# Side-chain replacements in a minibinder against a DAC domain-containing protein

The starting design is a helical minibinder of 74 residues that lays its third helix against the target, a DAC domain-containing protein.

Target sequence: MSKMTPDQKAEILSTLRDLHGEPIPFHPLILVFSTGKVSSDECVPMLREPMPPTGAIFSKQITVLLREAVHINPSIHDGAIIFTRKTADDDYHLVSWSMRIISKTALADAVPNLGSAHNSALALSLAREVDCCCILSKGSVSFFERGSMHVEAKE

Starting binder: MLTEKQKEELYKELFDKIYEANVKGFSDEEIYAIYREFSKKYVPYGIKDDQITASLIQFKAMRFALEEKKRRAQ

A model of the two together, with the target as the first chain:
């Protein structure tokens, strides 16, 4: 199972900071980054018809694609977007829209007063194939890795 | 190497193919095959595999196809 290098983590965080500085079409934006397929025991699709295209690379320009996706189906704002790579040397590509996190991993140290999306991302970050989870909120970027949460305030 | 006008014409061809595939209800795999064949054919002539541009074409073609299908159903 591949893990993110510090440089890869820094690059994702840099991209998220750039995205956070732009108007995005919905909040919270929940992103999951994995190496290999995320198990159906961790995430299941929410039914959407129509479903926007997949395959797009994760990049600073994802906001343009998110706007087009909302025009295709506004309901895709709900749930997580999964980006997957085959190996640690590959780029992340969008593979799933509107995924409901159903992780059964118990949160022995659940954070008090943390919202349901953040708790779900925290639990999912423990999954074997999940490299990290990210939540873009109006005032912050939350980064979840291996059961730890790190929050960067707006600016 | 292709001129800007030639690139625009090829991207329009790609848009039209993806649009028609969406109107006809092709699967995601069939639509990706269109991308792969387009890329293989034209990358040697200066059409780069610009993932953002290709993605935008796919999203827009799908959106317009869905709008057309709604219009026909009215």
């Amino acid at each position: 199972m591949s893990k993110m290098t510090p440089d890869q983590k820094a690059e994702i965080l840099s991209t998220l900071r750039d995205l956070h500085g732009e108007p995005i079409p919905f909040h919270p934006l929940i992103l999951v980054f994995s190496t290999g397929k995320v198990s159906s025991d961790e995430c299941v699709p929410m039914l959407r018809e129509p479903m926007p295209p997949t395959g797009a690379i994760f990049s600073k320009q994802i906001t343009v694609l998110l706007r087009e996706a909302v025009h295709i189906n506004p309901s895709i704002h709900d749930g997580a977007i999964i980006f997957t790579r085959k190996t640690a040397d590959d780029d992340y590509h969008l593979v799933s829209w509107s995924m409901r996190i159903i992780s059964k991993t118990a949160l022995a140290d659940a954070v008090p007063n943390l919202g349901s999306a953040h708790n779900s991302a925290l639990a999912l970050s423990l999954a074997r194939e999940v490299d990290c989870c990210c939540i873009l909120s109006k005032g912050s970027v939350s980064f979840f890795e291996r059961g730890s949460m790190h929050v960067e305030a707006k600016e | 190497m292709l001129t800007e006008k030639q690139k625009e014409e090829l991207y329009k061809e790609l848009f039209d193919k993806i649009y028609e595939a969406n109107v006809k209800g092709f699967s995601d795999e069939e639509i990706y095959a269109i991308y792969r064949e387009f890329s293989k054919k034209y990358v040697p002539y200066g059409i780069k595999d610009d993932q953002i541009t290709a993605s935008l074409i796919q999203f827009k073609a799908m959106r317009f196809a869905l709008e057309e299908k709604k219009r026909r159903a009215q």

At the centre, binder F59 sits among target P53, L65, E68, A69 and W97. To one side, binder L56 meets target V64 and L65; to the other, binder M62 lies against target P52, P53 and I72, and binder R63 forms a salt bridge with target E68. Nothing here is measured: the structures are computed, and every binding outcome is inferred from them. Each variant is made from and compared with the baseline, the best design so far.

## 1. Position 58

There is reason to expect that Q to Y at position 58 makes binding much weaker. The glutamine rests against target P53, and with tyrosine the binder cannot be placed reliably. The ring may be too bulky beside this target loop.

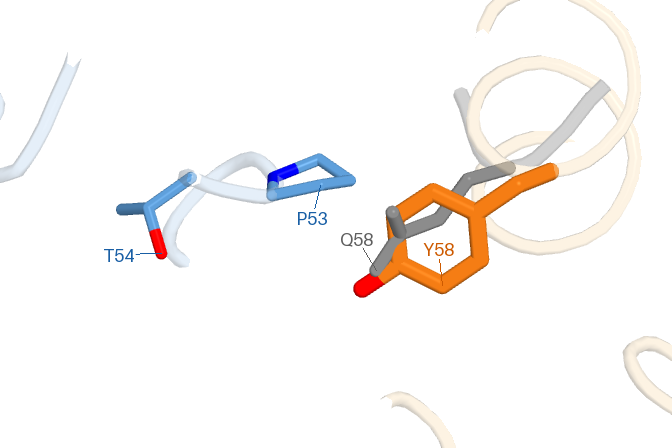
Q to Y at position 58, overlaid on the baseline pose, with the old side chain gray, the new one orange and target P53 and T54 blue. Here and below, any dashes link polar atoms that lie close in one sampled model; some don't hold up in repeat predictions, and the text doesn't count them.

## 2. Positions 32, 55 and 56

With Y to L at position 32, S to L at 55 and L to F at 56, predicted binding weakens sharply. In the baseline, Y32 grazes target T54, S55 touches target L65, and L56 covers target V64 and L65. The variant has no dependable placement. Enlarging neighbouring interface residues could crowd the target helix, but no replacement can be singled out.

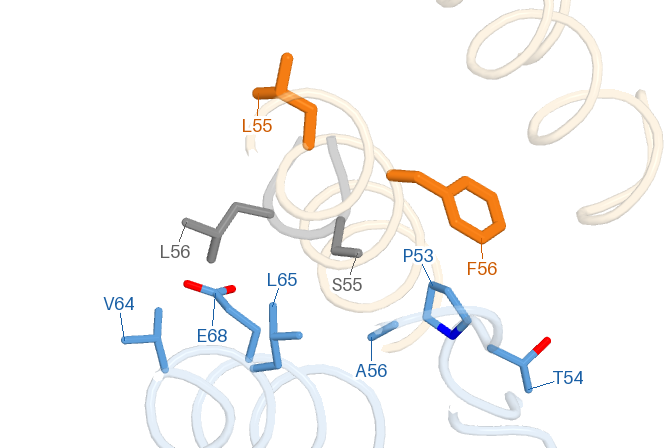
S to L at position 55 and L to F at 56, overlaid near target A56, V64 and L65.

## 3. Position 62

If M to F at position 62 is engineered into this binder, the target is expected to find it a looser partner. Methionine fits between target P52, P53 and I72, whereas the phenylalanine variant's pose is uncertain. Both are hydrophobic, so shape and flexibility probably matter here.

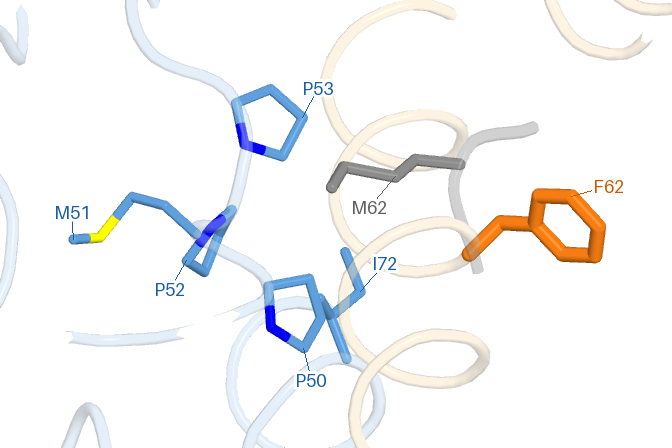
M to F at position 62, overlaid near target P52, P53 and I72.

## 4. Position 32

There is reason to expect that Y to N at position 32 makes binding stronger. Both side chains only brush target T54 from the binder's second helix, so the contacts do not explain the gain. N32 joins the baseline.

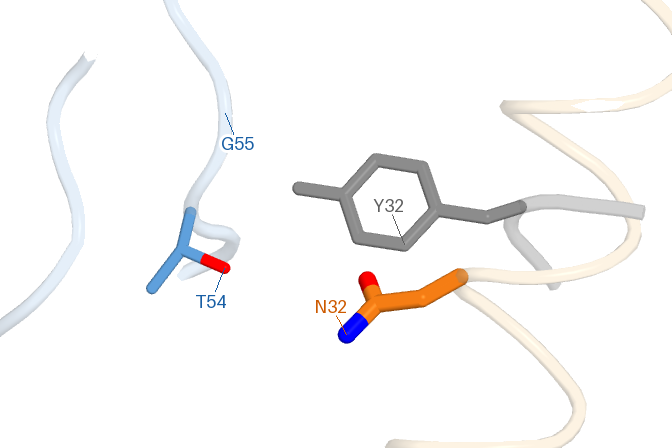
Y to N at position 32, beside target T54 and G55.

## 5. Positions 35, 38 and 45

With Y to F at position 35, F to I at 38 and Y to D at 45, modelled binding improves. Y35 has no persistent contact, but F35, lacking the hydroxyl, settles against target P53, a common pairing of aromatic ring and proline. Position 38 in the second helix and loop position 45 make no lasting target contact before or after.

Elsewhere, binder D28 gains contact with target M51, and binder N32 hydrogen-bonds to the backbone of target T54, while binder I52 and Q58 ease away from target I57 and P53, respectively. The second helix seems better engaged, though the credit cannot be divided. All three replacements carry forward.

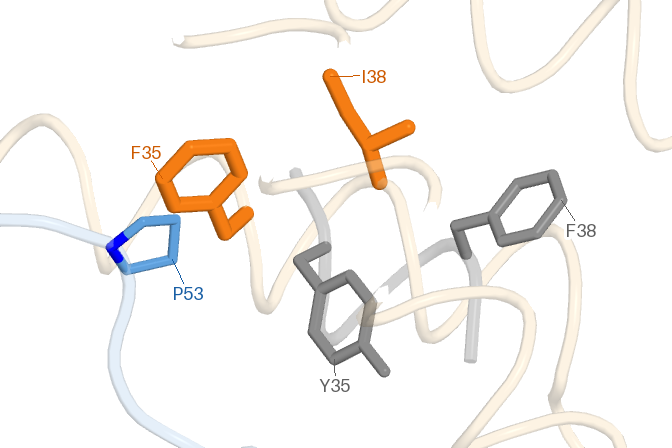
Y to F at position 35 and F to I at 38, with target P53.

## 6. Position 28

If D to E at position 28 is introduced, the target is predicted to find the binder a tighter partner. Aspartate touches target M51 and hydrogen-bonds to its backbone, but sits near the like charge of target E49. The longer glutamate still lies against M51, without the hydrogen bond or the close approach to E49, so relief of repulsion is a plausible explanation. Binder I52 also picks up target S59 and binder R63 reaches target I72, while binder N32 loses its backbone hydrogen bond. E28 enters the baseline.

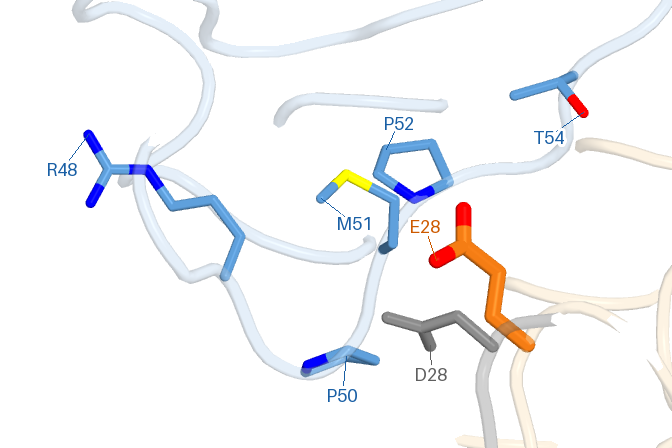
D to E at position 28, near target P50, M51 and T54.

## 7. Positions 28, 48 and 58

There is reason to expect that E to M at position 28, K to Y at 48 and Q to M at 58 together make binding weaker. M28 keeps the contact with target M51, and M58 meets target P53 more fully than glutamine does. Y48 retains target I57 but gives up lysine's salt bridge to target D91. That loss might contribute, although this variant does not isolate it. The baseline stands.

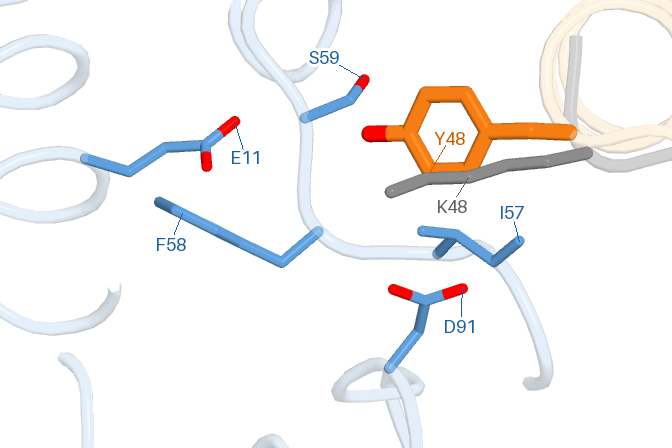
K to Y at position 48, near target I57, S59 and D91.

## 8. Position 60

With K to R at position 60, computed binding holds about steady. Lysine already leans on target E68, and arginine adds a salt bridge to it. Perhaps that brings little because binder R63 already pairs with the same carboxylate. The baseline keeps K60.

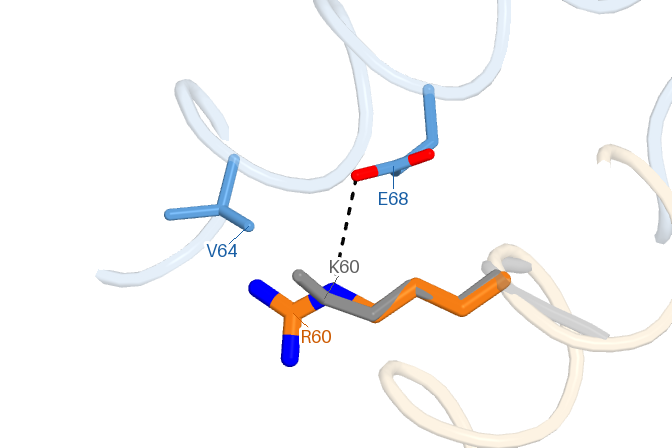
K to R at position 60, beside target V64 and E68.

## 9. Position 55

If S to E at position 55 is built in, the target is expected to find the binder a far looser partner. In the current baseline the serine sits against target A56, and with glutamate no convincing complex emerges. This spot may tolerate little departure from serine's size and chemistry.

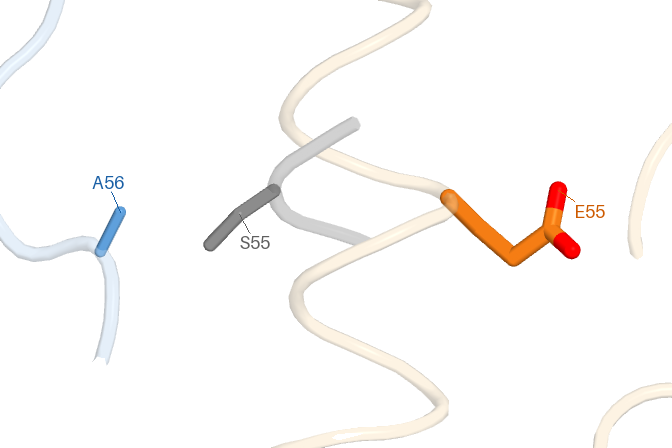
S to E at position 55, overlaid beside target A56.

## 10. Position 48

There is reason to expect that K to L at position 48 makes binding neither stronger nor weaker. Leucine loses lysine's contacts with target I57 and D91, salt bridge included. Meanwhile binder I52 gains target I57, binder S55 gains target L65, and binder E28 trades target M51 for a hydrogen bond to target T54. These adjustments may compensate, and the bridge looks dispensable, which makes it a doubtful sole explanation for variant 7. K48 stays.

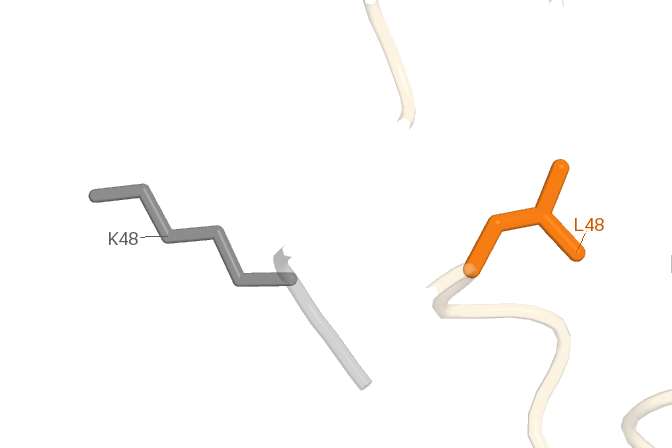
K to L at position 48, with the baseline overlaid on the variant's pose.

## 11. Positions 56, 59 and 62

With L to S at position 56, F to I at 59 and M to S at 62, predicted binding weakens greatly. The original side chains cover a largely nonpolar surface including target P53, V64, L65, A69, I72 and W97, and the variant has no trustworthy pose. Shrinking them together probably strips out the hydrophobic centre of the interface.

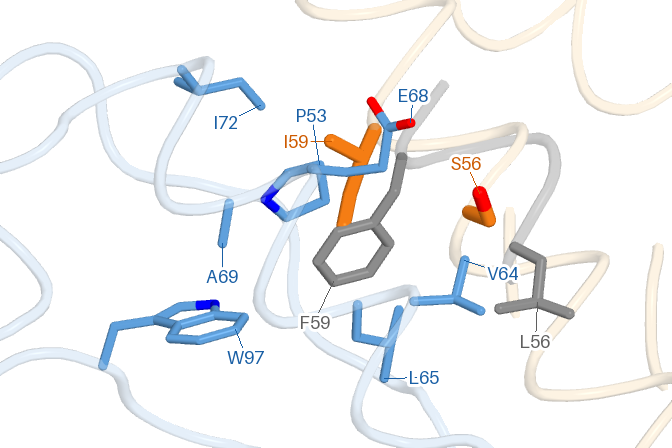
F to I at position 59 and L to S at 56, near target V64, L65, A69 and W97.

## 12. Position 62

If M to E at position 62 is engineered in, the binder is predicted to become a much looser partner. Methionine spans target P53 and I72, while the glutamate variant cannot be positioned with any certainty. Burying a carboxylate between those nonpolar side chains would likely be costly.

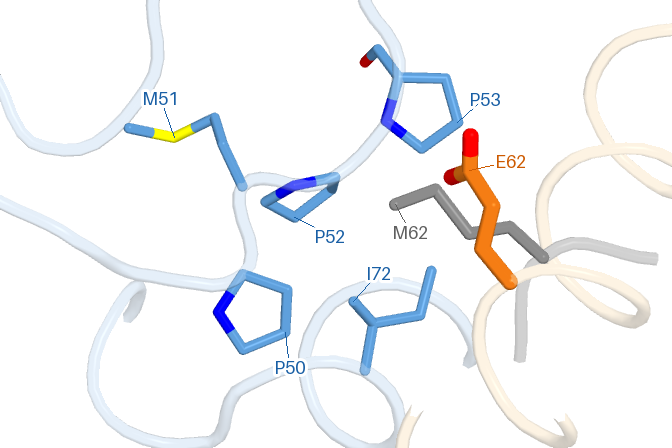
M to E at position 62, overlaid near target P53 and I72.

## 13. Positions 36, 39 and 51

There is reason to expect that R to F at position 36, S to L at 39 and Q to L at 51 make binding far weaker. Of the original residues, only Q51 consistently touches the target, at I57, and the variant's placement is unreliable. The cause could lie at that contact or in how the binder's own helices fit together; the contacts cannot tell us.

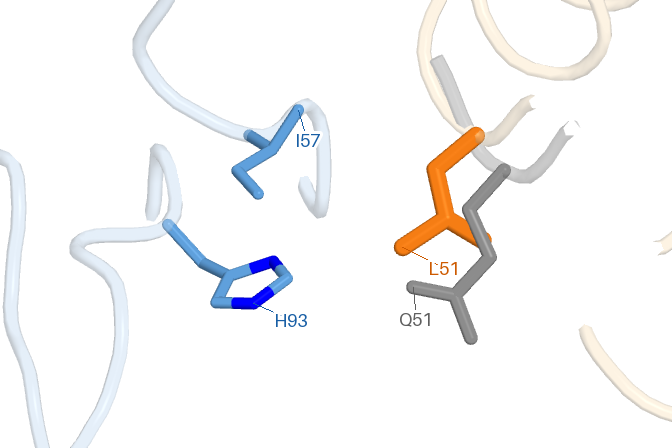
Q to L at position 51, beside target I57 and H93.

## 14. Position 55

With S to F at position 55, modelled binding falls steeply. A large ring replaces the serine next to target A56, and no well-defined pose results. Crowding is plausible, though losing the serine itself could matter as much.

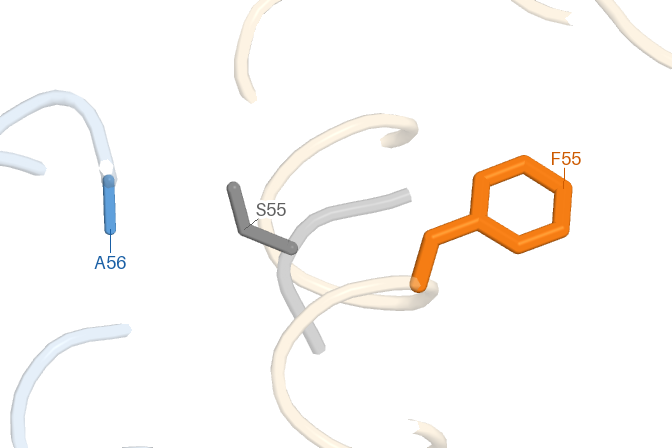
S to F at position 55, overlaid beside target A56.

## 15. Position 55

If S to A at position 55 is introduced, the target is expected to find the binder a much looser partner. The pose shifts, and alanine fails to keep serine's contact with target A56. Binder K48 loses its packing against target I57 and D91, as does binder R63 against target I72. Since alanine is smaller than serine, bulk cannot explain every result here. The hydroxyl may matter, although no hydrogen bond from it to the target is evident.

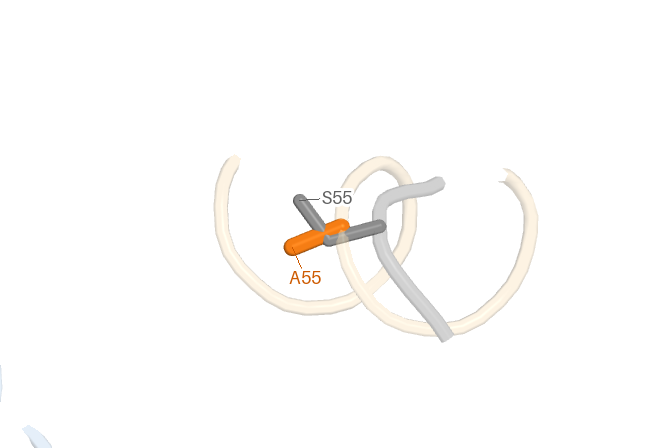
S to A at position 55, with the baseline overlaid on the variant's pose.

## 16. Positions 51, 62 and 63

There is reason to expect that Q to K at position 51, M to L at 62 and R to L at 63 make binding much weaker. In the baseline, Q51 meets target I57, M62 meets target P53 and I72, and R63 lies along target H71 and I72 while pairing with target E68. The variant finds no clear seat. Leucine cannot make that salt bridge, but any of the replacements could contribute.

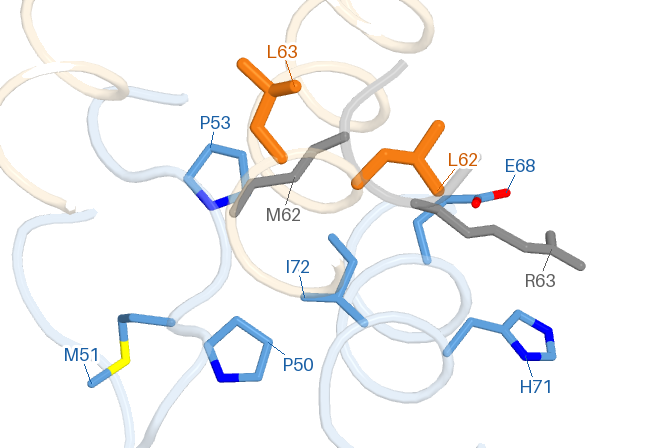
M to L at position 62 and R to L at 63, overlaid near target P53, E68, H71 and I72.

## 17. Positions 56, 58 and 62

With L to H at position 56, Q to L at 58 and M to V at 62, computed binding weakens severely, and the pose is again uncertain. Histidine brings polarity to where leucine covers target V64 and L65, and valine may be too short to span target P53 and I72. Q58 only skims target P53, but its replacement cannot be excluded as a cause.

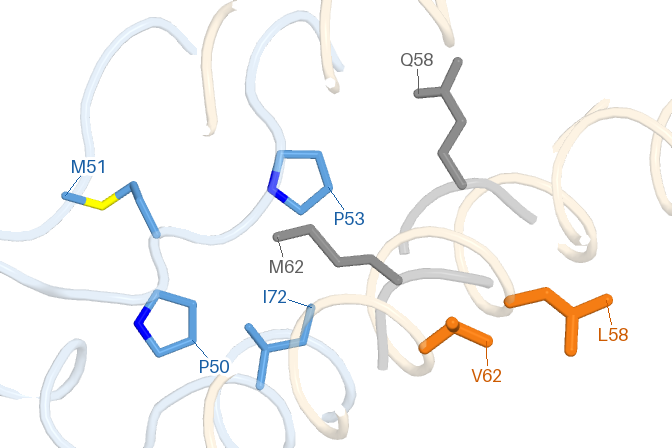
M to V at position 62 and Q to L at 58, overlaid near target P53 and I72.

## The best design and what the target favors

Variant 6 is the best of the series and is predicted to bind far better than the start. It carries E28, N32, F35, I38 and D45, with the third helix unchanged.

Final binder: MLTEKQKEELYKELFDKIYEANVKGFSEEEINAIFREISKKYVPDGIKDDQITASLIQFKAMRFALEEKKRRAQ

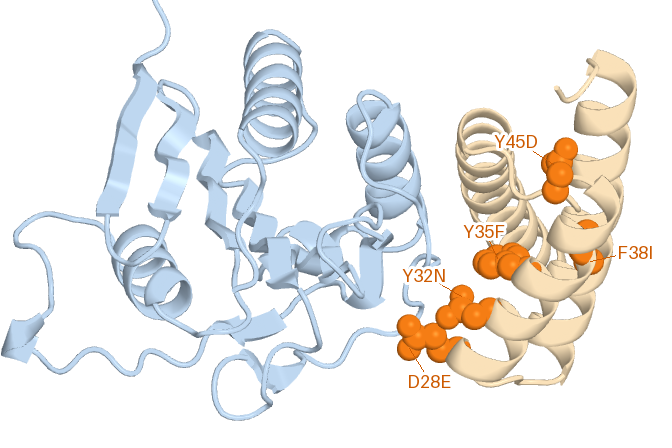
The whole final complex, with the target pale blue, the binder pale orange and side chains that differ from the start as orange spheres.

The predictions favor a hydrophobic centre on the binder's third helix: leucine at 56 against target V64 and L65, phenylalanine at 59 among target P53, L65, A69 and W97, and flexible methionine at 62 between target P53 and I72. Around it they favor serine at 55, glutamine at 51 beside target I57, and arginine at 63 paired with target E68. The evidence is firmest for 55 and 62, since the others change only in combination.

On the second helix, they favor glutamate over aspartate at 28, asparagine over tyrosine at 32 and, as part of a joint change, phenylalanine at 35 against target P53. Salt bridges from binder positions 48 and 60 appear optional. The predictions argue against tyrosine at 58, phenylalanine or a negative charge at 62, shrinking the hydrophobic centre, and exchanging serine 55 for any of the side chains tried, larger or smaller.